# Designing a nanobody against a CBS domain-containing protein

The target is a CBS domain-containing protein from Candidatus Woesearchaeota archaeon.

Target sequence: MPFNDRMHVWPASGVPRMKTGISVSEAMTKHPITVPPGTNLQTCAQVMLDHHVGSLLVKDGPGVVGIITEQDIVRKAVIKDMVASKTDVDDIMAMDLKVVSPKQDVADAIKLMRDQNIRHLPVVDERGQFTGLITAKDILRIQPELFKLLAEKIEKRK

Starting nanobody, numbered sequentially along the chain: EVQLVESGGGLVQPGGSLRLSCAASGFTISTYVLAWFRQAPGKEREGVSGINTIFGSTYYADSVKGRFTISSDNAKNTVYLQMNSLRPEDTAVYYCARPRGIVDDPDSPESYDYWGKGTLVTVSS

Structure prediction before any mutation:
């Protein structure tokens, strides 16, 4: 979903950076659902169903070591006919996590999601501390309201 | 295999300087938080300084602010701790550490999974 080139058009002498006015910390899920390493995929799917979430963080003690999505289960396990009750989340989870800061504008998270072709970003502060998870779903839930507020400001300045 | 190897410790007079190095292998430092901890005899291991290479941000314990500087060289896969204006209370074994993933509490030693063997710094006349 393109957002930068269509959301702000500027005179030829400048190209402004889009800002929604909403921080990542305001939009993020502060208490994402987690499972420990060694959890099988059947249990992961049940947890996703029970909590109405499409992704889980894999947490080993104080550390977030991976993320698994419903899409991962389909694309990495089901298509390969793997037995869900005998396949550990560790075997298919994403471990190369891209992150954003809680202070960044939501537009920055959208850009990173597009550039990296991912839909979920752990939120990590300047000290490296985990603070939450921001997903494309979180952003879409909020973005229409922010877009309306930006339009109101433009009209008032006329 | 993830390894962290500290070097640069030694005996130095009060007011002196040392530069510690932490050479990393088995991973690329550019995507992790790395931290220096220290442990004096009879005391608990405490955080000294850390670097979040993702955002380029650094942090310091209050006791070392203004005297110590953490930095990294991604090409050498190495983190440094420049220690200036050293005091006898800085005497400790200094450890470099890395978490397995993203941490809940970067100040807690329990958040870190990979540790070097440490390098001894002695500040004494």
């Amino acid at each position: 979903m393109p957002f930068n080139d269509r959301m702000h058009v500027w005179p030829a002498s400048g190209v402004p950076r889009m800002k929604t006015g909403i921080s990542v910390s305001e939009a993020m899920t502060k208490h994402p659902i987690t499972v420990p390493p060694g959890t099988n995929l059947q249990t992961c799917a049940q947890v996703m169903l029970d909590h109405h979430v499409g992704s889980l963080l894999v947490k080993d003690g104080p550390g977030v070591v991976g993320i698994i999505t419903e899409q991962d289960i389909v694309r990495k396990a089901v298509i390969k006919d793997m037995v869900a009750s005998k396949t550990d989340v560790d075997d298919i989870m994403a471990m190369d996590l891209k992150v954003v800061s809680p202070k960044q504008d939501v537009a920055d998270a959208i850009k990173l999601m597009r550039d990296q072709n991912i839909r979920h970003l752990p939120v990590v502060d300047e000290r490296g501390q985990f603070t939450g998870l921001i997903t494309a779903k979180d952003i879409l839930r909020i973005q229409p309201e922010l877009f309306k507020l930006l339009a109101e400001k433009i009209e008032k300045r006329k | 295999e993830v390894q962290l190897v500290e070097s640069g410790g030694g005996l130095v007079q009060p007011g002196g300087s040392l530069r510690l190095s932490c050479a990393a292998s088995g991973f690329t430092i550019s995507t992790y938080v790395l931290a220096w901890f220290r442990q004096a005899p009879g005391k608990e291991r405490e955080g000294v300084s850390g670097i979040n290479t993702i955002f380029g941000s650094t942090y310091y314990a209050d006791s070392v602010k203004g005297r110590f500087t953490i930095s990294s060289d991604n090409a050498k896969n190495t983190v440094y701790l420049q220690m200036n204006s050293l005091r006898p209370e800085d005497t400790a074994v200094y450890y470099c550490a890395r978490p397995r993933g993203i941490v809940d509490d970067p100040d807690s030693p329990e958040s870190y999974d990979y540790w070097g063997k440490g390098t001894l710094v002695t500040v004494s006349s």

All structures and effects on binding described here are computed predictions, not laboratory measurements.

## Trial 1: V33N/N52H/S57K/I102W

Carrying V33N/N52H/S57K/I102W, the binder is predicted to bind far more weakly than the starting design, which remains our reference. The variant has no reliable pose, so we can only ask what the original residues do.

In CDR1, V33 grazes target R127 and G128. In CDR2, N52 and S57 hydrogen-bond to the backbone of target D125 and E126, respectively. In CDR3, I102 pairs its backbone with target V64 and rests against target L97, P122, V124 and F130. Tryptophan may be too bulky for that hydrophobic patch, but we cannot separate its effect from the others.

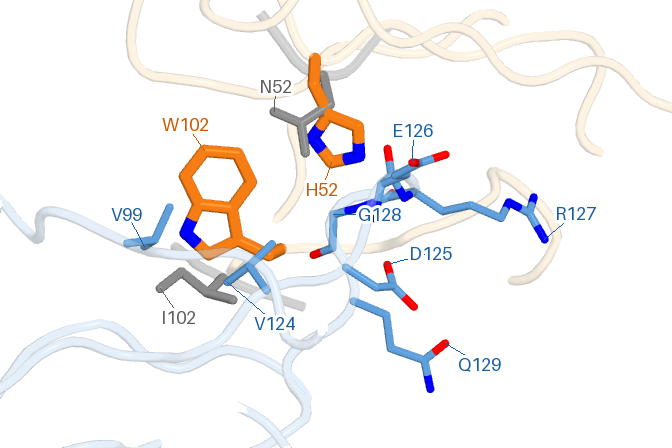
I102W and N52H, with the variant laid onto the earlier design's pose near target V99 and V124 to Q129; old side chains are gray, new ones orange and target residues blue. The close-ups each come from a single predicted structure, whose polar contacts are dashed; the text goes by what most predictions agree on, which may be fewer bonds.

## Trial 2: R100H

With R100H, the predicted affinity for the target falls steeply, and the reference stays. The binder's R100, in CDR3, forms a salt bridge with target D60 and lies against target V65. Histidine is shorter and mostly uncharged, and the variant cannot be placed with confidence. I suspect that, with the rest of the loop as it is here, nothing makes up for the lost charge pair.

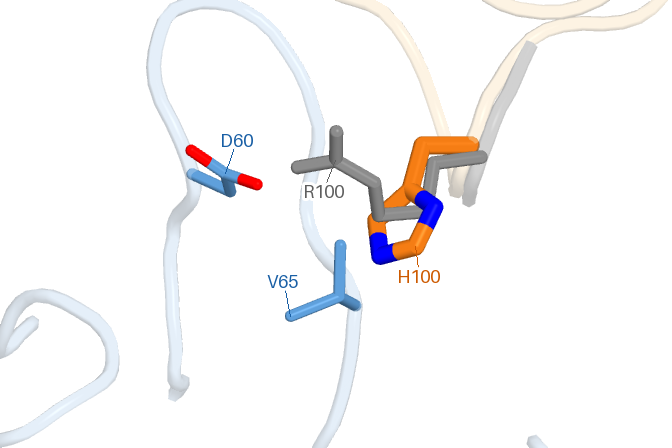
R100H beside target D60 and V65.

## Trial 3: T31K

Grafting T31K onto the reference improves its predicted grip on the target, and this variant becomes the reference. T31, in CDR1, has no consistent contact with the target, whereas the longer lysine just reaches target D96. The contact is marginal, but a positive charge near that carboxylate plausibly adds attraction without sacrificing an existing interaction.

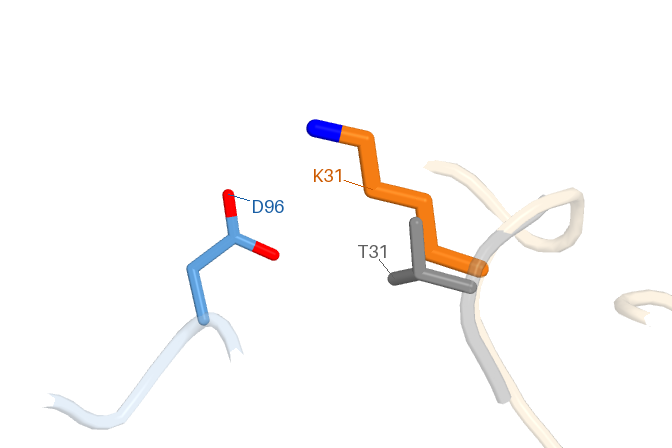
T31K and target D96.

## Trial 4: F55W

What F55W does to predicted binding is weaken it, so phenylalanine stays. The binder's F55, in CDR2, lies across target V99, V100, S101 and V124. Tryptophan keeps the contacts with V99 to S101, trades packing against V124 for packing against E126, and hydrogen-bonds to the backbone of target V124 and D125.

Those added bonds do not explain a loss. Perhaps the smaller, wholly nonpolar ring sits better against the valines.

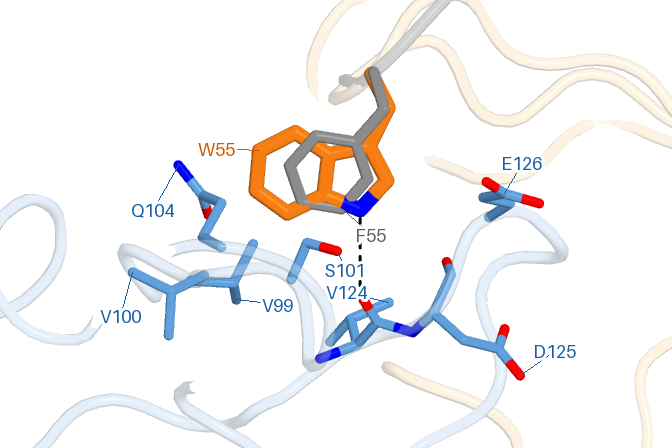
F55W among target V99 to S101, Q104 and V124 to E126.

## Trial 5: S57T/R100H/D104E/E110S

Carrying S57T/R100H/D104E/E110S, the binder is about unchanged in predicted binding, and none of these mutations is kept. T57 holds target E126 as serine does. H100 still touches target V65 but lacks the salt bridge to target D60. In CDR3, E104 preserves the aspartate's salt bridge to target K59 and its backbone bonds to target P62 and Q129, and also packs against K59. Binder position 110 only brushes target P62 either way, while the binder's F55 loses contact with target V99.

Notice that R100H, so costly alone, is tolerated here. Something in its company apparently compensates; the longer E104 is a candidate, though it is not isolated.

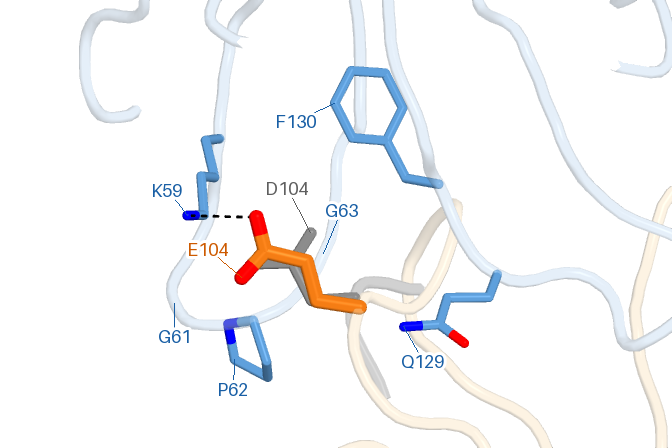
D104E with target K59, G61 to G63, Q129 and F130.

## Trial 6: Y59F

With Y59F, the computed affinity rises, giving a new reference that also carries T31K. Both rings at this CDR2 position lie against target R127, and the tyrosine hydroxyl has no evident hydrogen-bond partner on the target. Elsewhere, the binder's F55 loses contact with target V99, and its I102 with target L97. The contacts do not account for the gain, although they suggest the hydroxyl is dispensable.

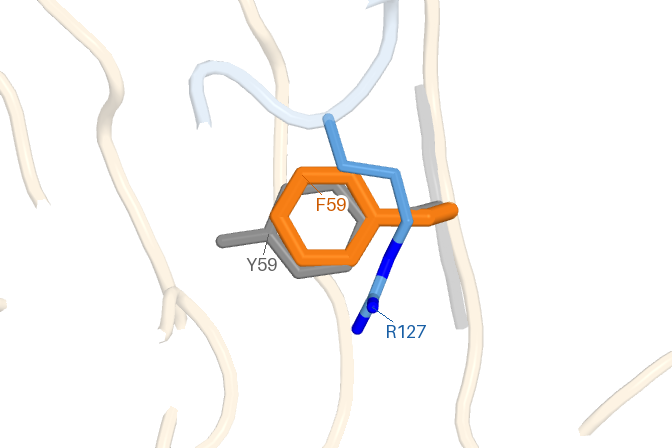
Y59F against target R127.

## Trial 7: I54V/F55Y/G101E/D104L

Grafting I54V/F55Y/G101E/D104L onto the reference greatly loosens its predicted grip, and the variant, which has no dependable pose, is dropped. Valine shortens the CDR2 side chain touching target V99, and tyrosine adds a hydroxyl to the ring lying against target V100, S101, V124 and D125. Glutamate adds bulk and charge where the binder's G101 skims target V64 and V65. Leucine cannot replace D104's salt bridge to target K59. Any of these could contribute.

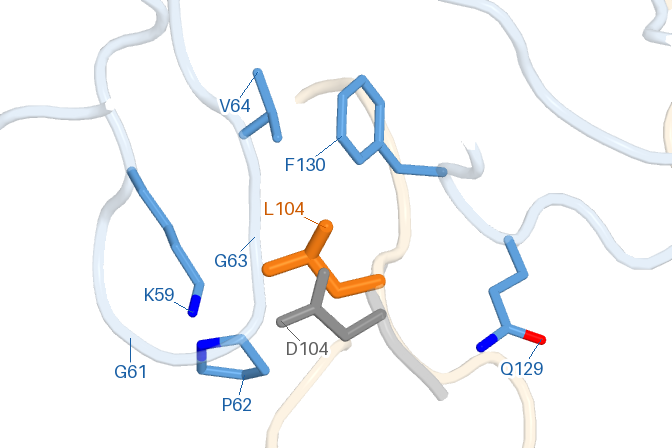
D104L with target K59, G61 to V64, Q129 and F130.

## Trial 8: F59L

What F59L does to modelled binding is weaken it severely, so the reference keeps F59. That ring packs against target R127, whereas the leucine variant yields no trustworthy complex. Hydrophobicity alone seems insufficient here. A flat aromatic face can lie along an arginine and interact with its charge, which a branched aliphatic group does poorly.

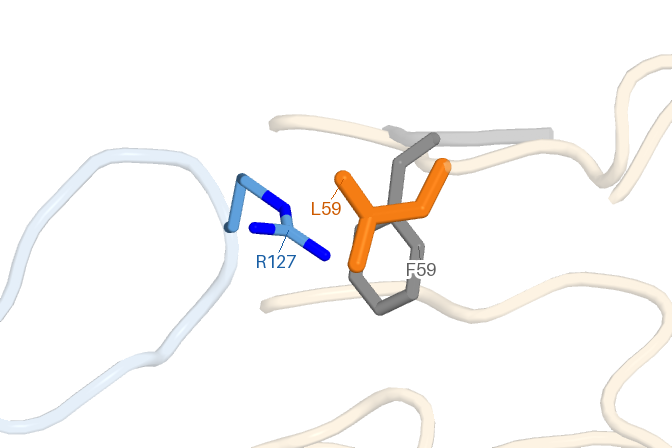
F59L beside target R127.

## Trial 9: G101V/I102V/V103N/P106V

Carrying G101V/I102V/V103N/P106V, the binder is badly impaired in predicted binding, and the reference is retained. No convincing pose emerges. In the reference, CDR3 residues I102 and V103 pair their backbones with target V64 and F130, respectively, and P106 rests on target R127 and Q129.

Replacing both a glycine and a proline could reshape the loop and disturb that pairing. Valine at 102 also offers less surface to target P122, V124 and F130. The individual costs remain unknown.

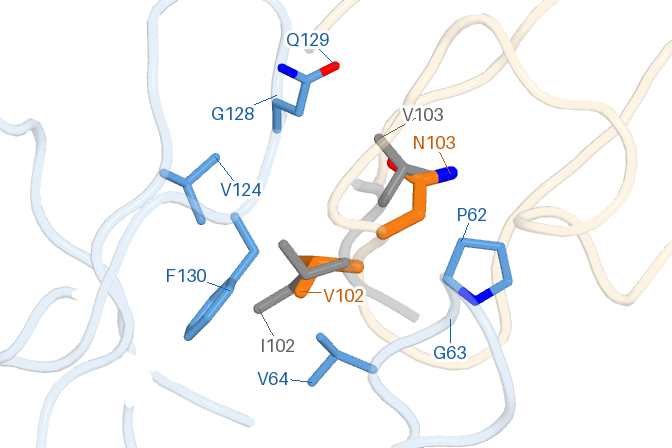
I102V and V103N near target P62 to V64, V124 and G128 to F130.

## Trial 10: F59N

With F59N, the predicted affinity falls, and F59 again stays. Asparagine still touches target R127, but presumably its small amide is a poor substitute for a ring. The salt bridge that the binder's K31 makes with target D96 in the current reference also disappears, so the effect may extend beyond the mutated site.

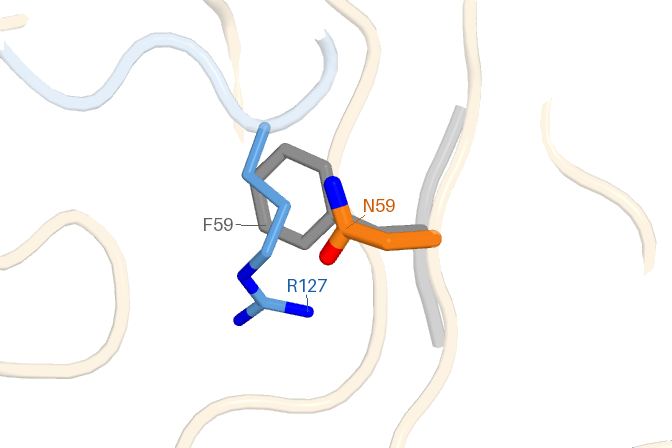
F59N beside target R127.

## Trial 11: F55V/F59I/D104Q/S111A

Grafting F55V/F59I/D104Q/S111A onto the reference sharply loosens its computed grip, leaving no credible pose, and nothing is carried forward. The mutations remove the CDR2 rings that lie against target V124 and R127, neutralize the partner of target K59, and strip the hydroxyl from S111, which touches target P62. Given F59L, isoleucine at binder position 59 is suspect, but it need not be the only cause.

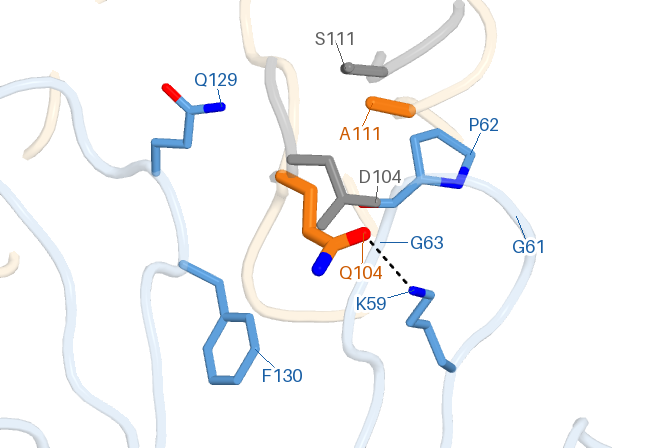
D104Q and S111A with target K59, G61 to G63, Q129 and F130.

## Trial 12: N52F

What N52F does to predicted binding is strengthen it, and it joins T31K/Y59F in the reference. The asparagine hydrogen-bonds to the backbone of target D125 and E126. Phenylalanine gives up those bonds and packs against target V124 and G128, while the binder's I102 regains contact with target L97.

Because the binder's F55 and I102 also touch target V124, the new ring probably extends one continuous hydrophobic cluster. That seems to be worth more than hydrogen bonds for which water can compete.

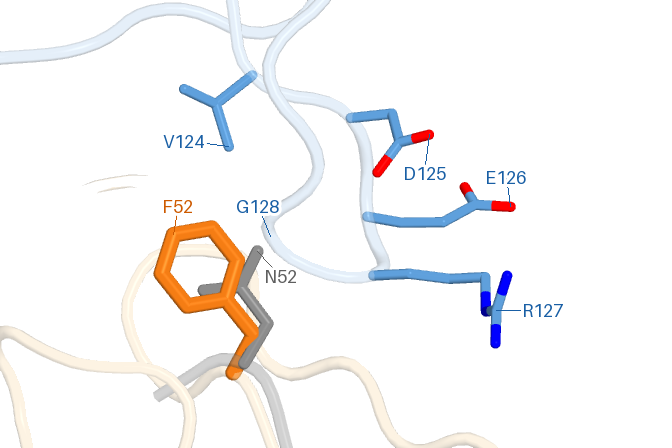
N52F alongside target V124 to G128.

## Trial 13: F59W

Carrying F59W, the binder is predicted to bind less well than the reference, which stands. Tryptophan packs against target R127 just as phenylalanine does, so the contacts offer no clear explanation. Being aromatic is evidently not enough, and I would guess that a single six-membered ring fits this spot better.

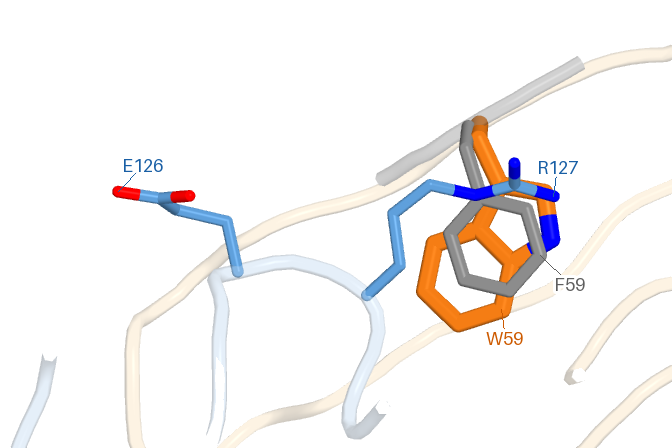
F59W near target E126 and R127.

## Trial 14: F59Y/R100H/D104E/P106T

With F59Y/R100H/D104E/P106T, the predicted affinity rises, and the whole set enters the reference. The restored Y59 still lies against target R127. H100 replaces the salt bridge to target D60 with a hydrogen bond and packing, and keeps contact with target V65. E104 retains the salt bridge to target K59 and now touches target F130, but gives up its contacts with target P62 and Q129.

T106 loses proline's contact with target R127 but hydrogen-bonds to target Q129 through both backbone and side chain, which proline cannot do. The binder's V103 gains contact with target P62, and its I102 loses target P122.

This looks like a resettling of CDR3, with no single mutation demonstrably responsible. Tyrosine loses to phenylalanine in the direct comparison, so it may simply be tolerated. H100 is again accommodated alongside E104, which hints at cooperation.

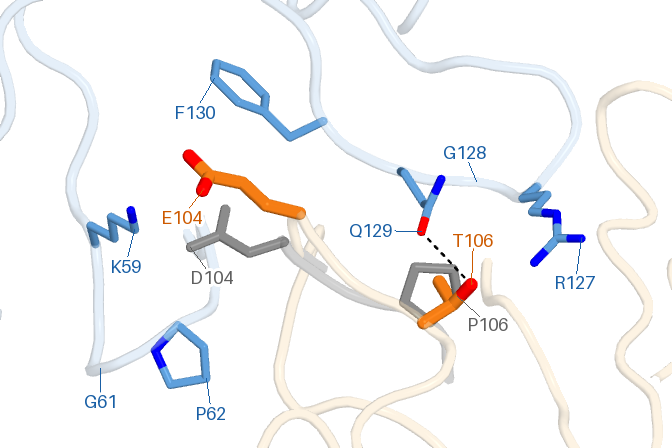
D104E and P106T with target K59, G61, P62 and R127 to F130.

## Trial 15: I54W/G101N/I102T/D107G

Grafting I54W/G101N/I102T/D107G onto the reference drastically loosens its predicted grip, so it is set aside. Without a reliable pose, we can only note the risks. Tryptophan may crowd target V99, and asparagine may crowd target V64 and V65. Threonine brings a hydroxyl to the greasy patch of target L97, V124 and F130, and glycine removes D107's salt bridge to target R127.

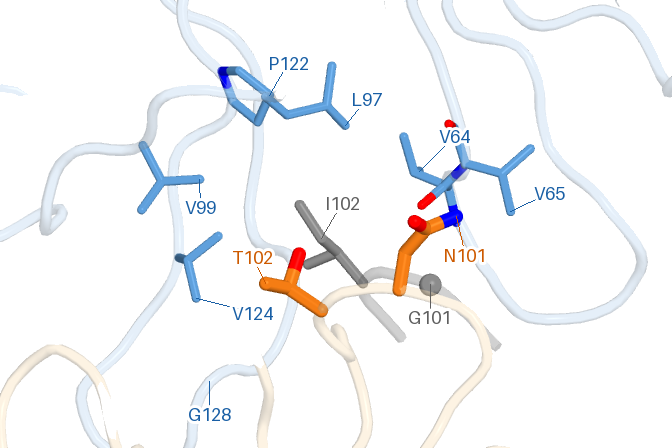
I102T and G101N, with the variant laid onto the earlier design's pose near target V64, V65, L97, V99, P122, V124 and G128.

## Trial 16: S57T

What S57T does to predicted binding is leave it essentially as is, and serine stays. Both residues pack against target E126 and hydrogen-bond to its backbone. The shared hydroxyl presumably does the work, with the extra methyl making little difference.

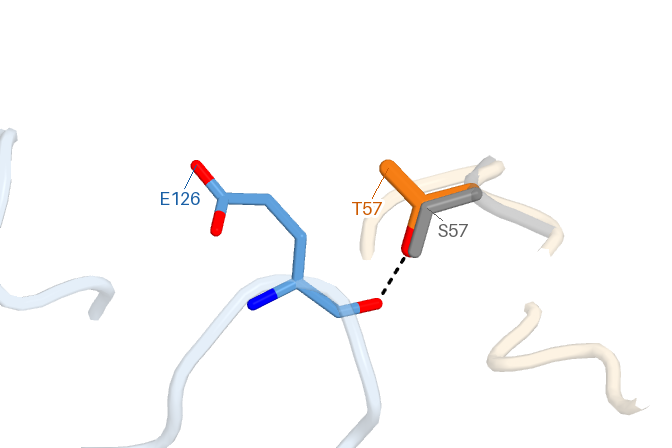
S57T beside target E126.

## The resulting design

The best design is the reference from trial 14, which differs from the start by T31K/N52F/R100H/D104E/P106T. It is predicted to bind far better than the starting nanobody, with a confidently modelled interface.

Final sequence: EVQLVESGGGLVQPGGSLRLSCAASGFTISKYVLAWFRQAPGKEREGVSGIFTIFGSTYYADSVKGRFTISSDNAKNTVYLQMNSLRPEDTAVYYCARPHGIVEDTDSPESYDYWGKGTLVTVSS

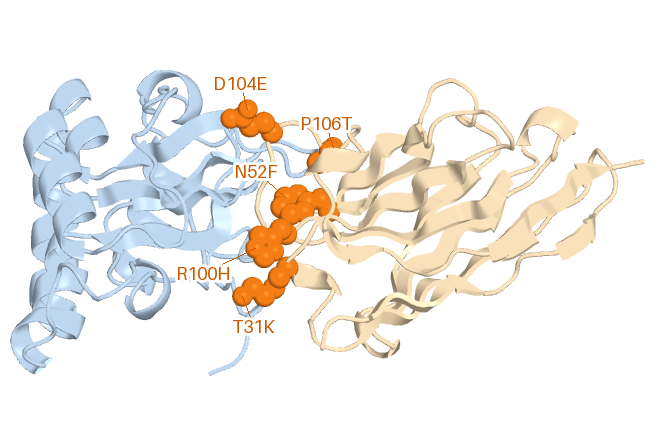
The final complex, with the target pale blue, the binder pale orange and the side chains that differ from the start as orange spheres.

## What this target wants from a binder

The predictions favor a hydrophobic center around target V124, supplied by the binder's F52, F55 and I102, with I54 against target V99. Binder residues 102 and 103 pair their backbones with target V64 and F130. Target R127 is best met by phenylalanine or tyrosine at binder position 59, with D107 supplying a salt bridge.

Around that center, they favor complementary polar groups on the binder: lysine at 31 for target D96, an acid at 104 for target K59, and serine or threonine at 57 for the backbone of target E126. Target D60 takes arginine at binder position 100, or histidine in a suitable setting such as the final E104/T106 loop, where T106 bonds to target Q129.

The predictions argue against tryptophan at binder position 55, against leucine, asparagine or tryptophan at 59, and against R100H alone. Every variant that alters the binder's G101 or I102, or removes the acid at 104, is also predicted to bind far worse. Those changes always come with others, so they call for caution rather than a firm rule.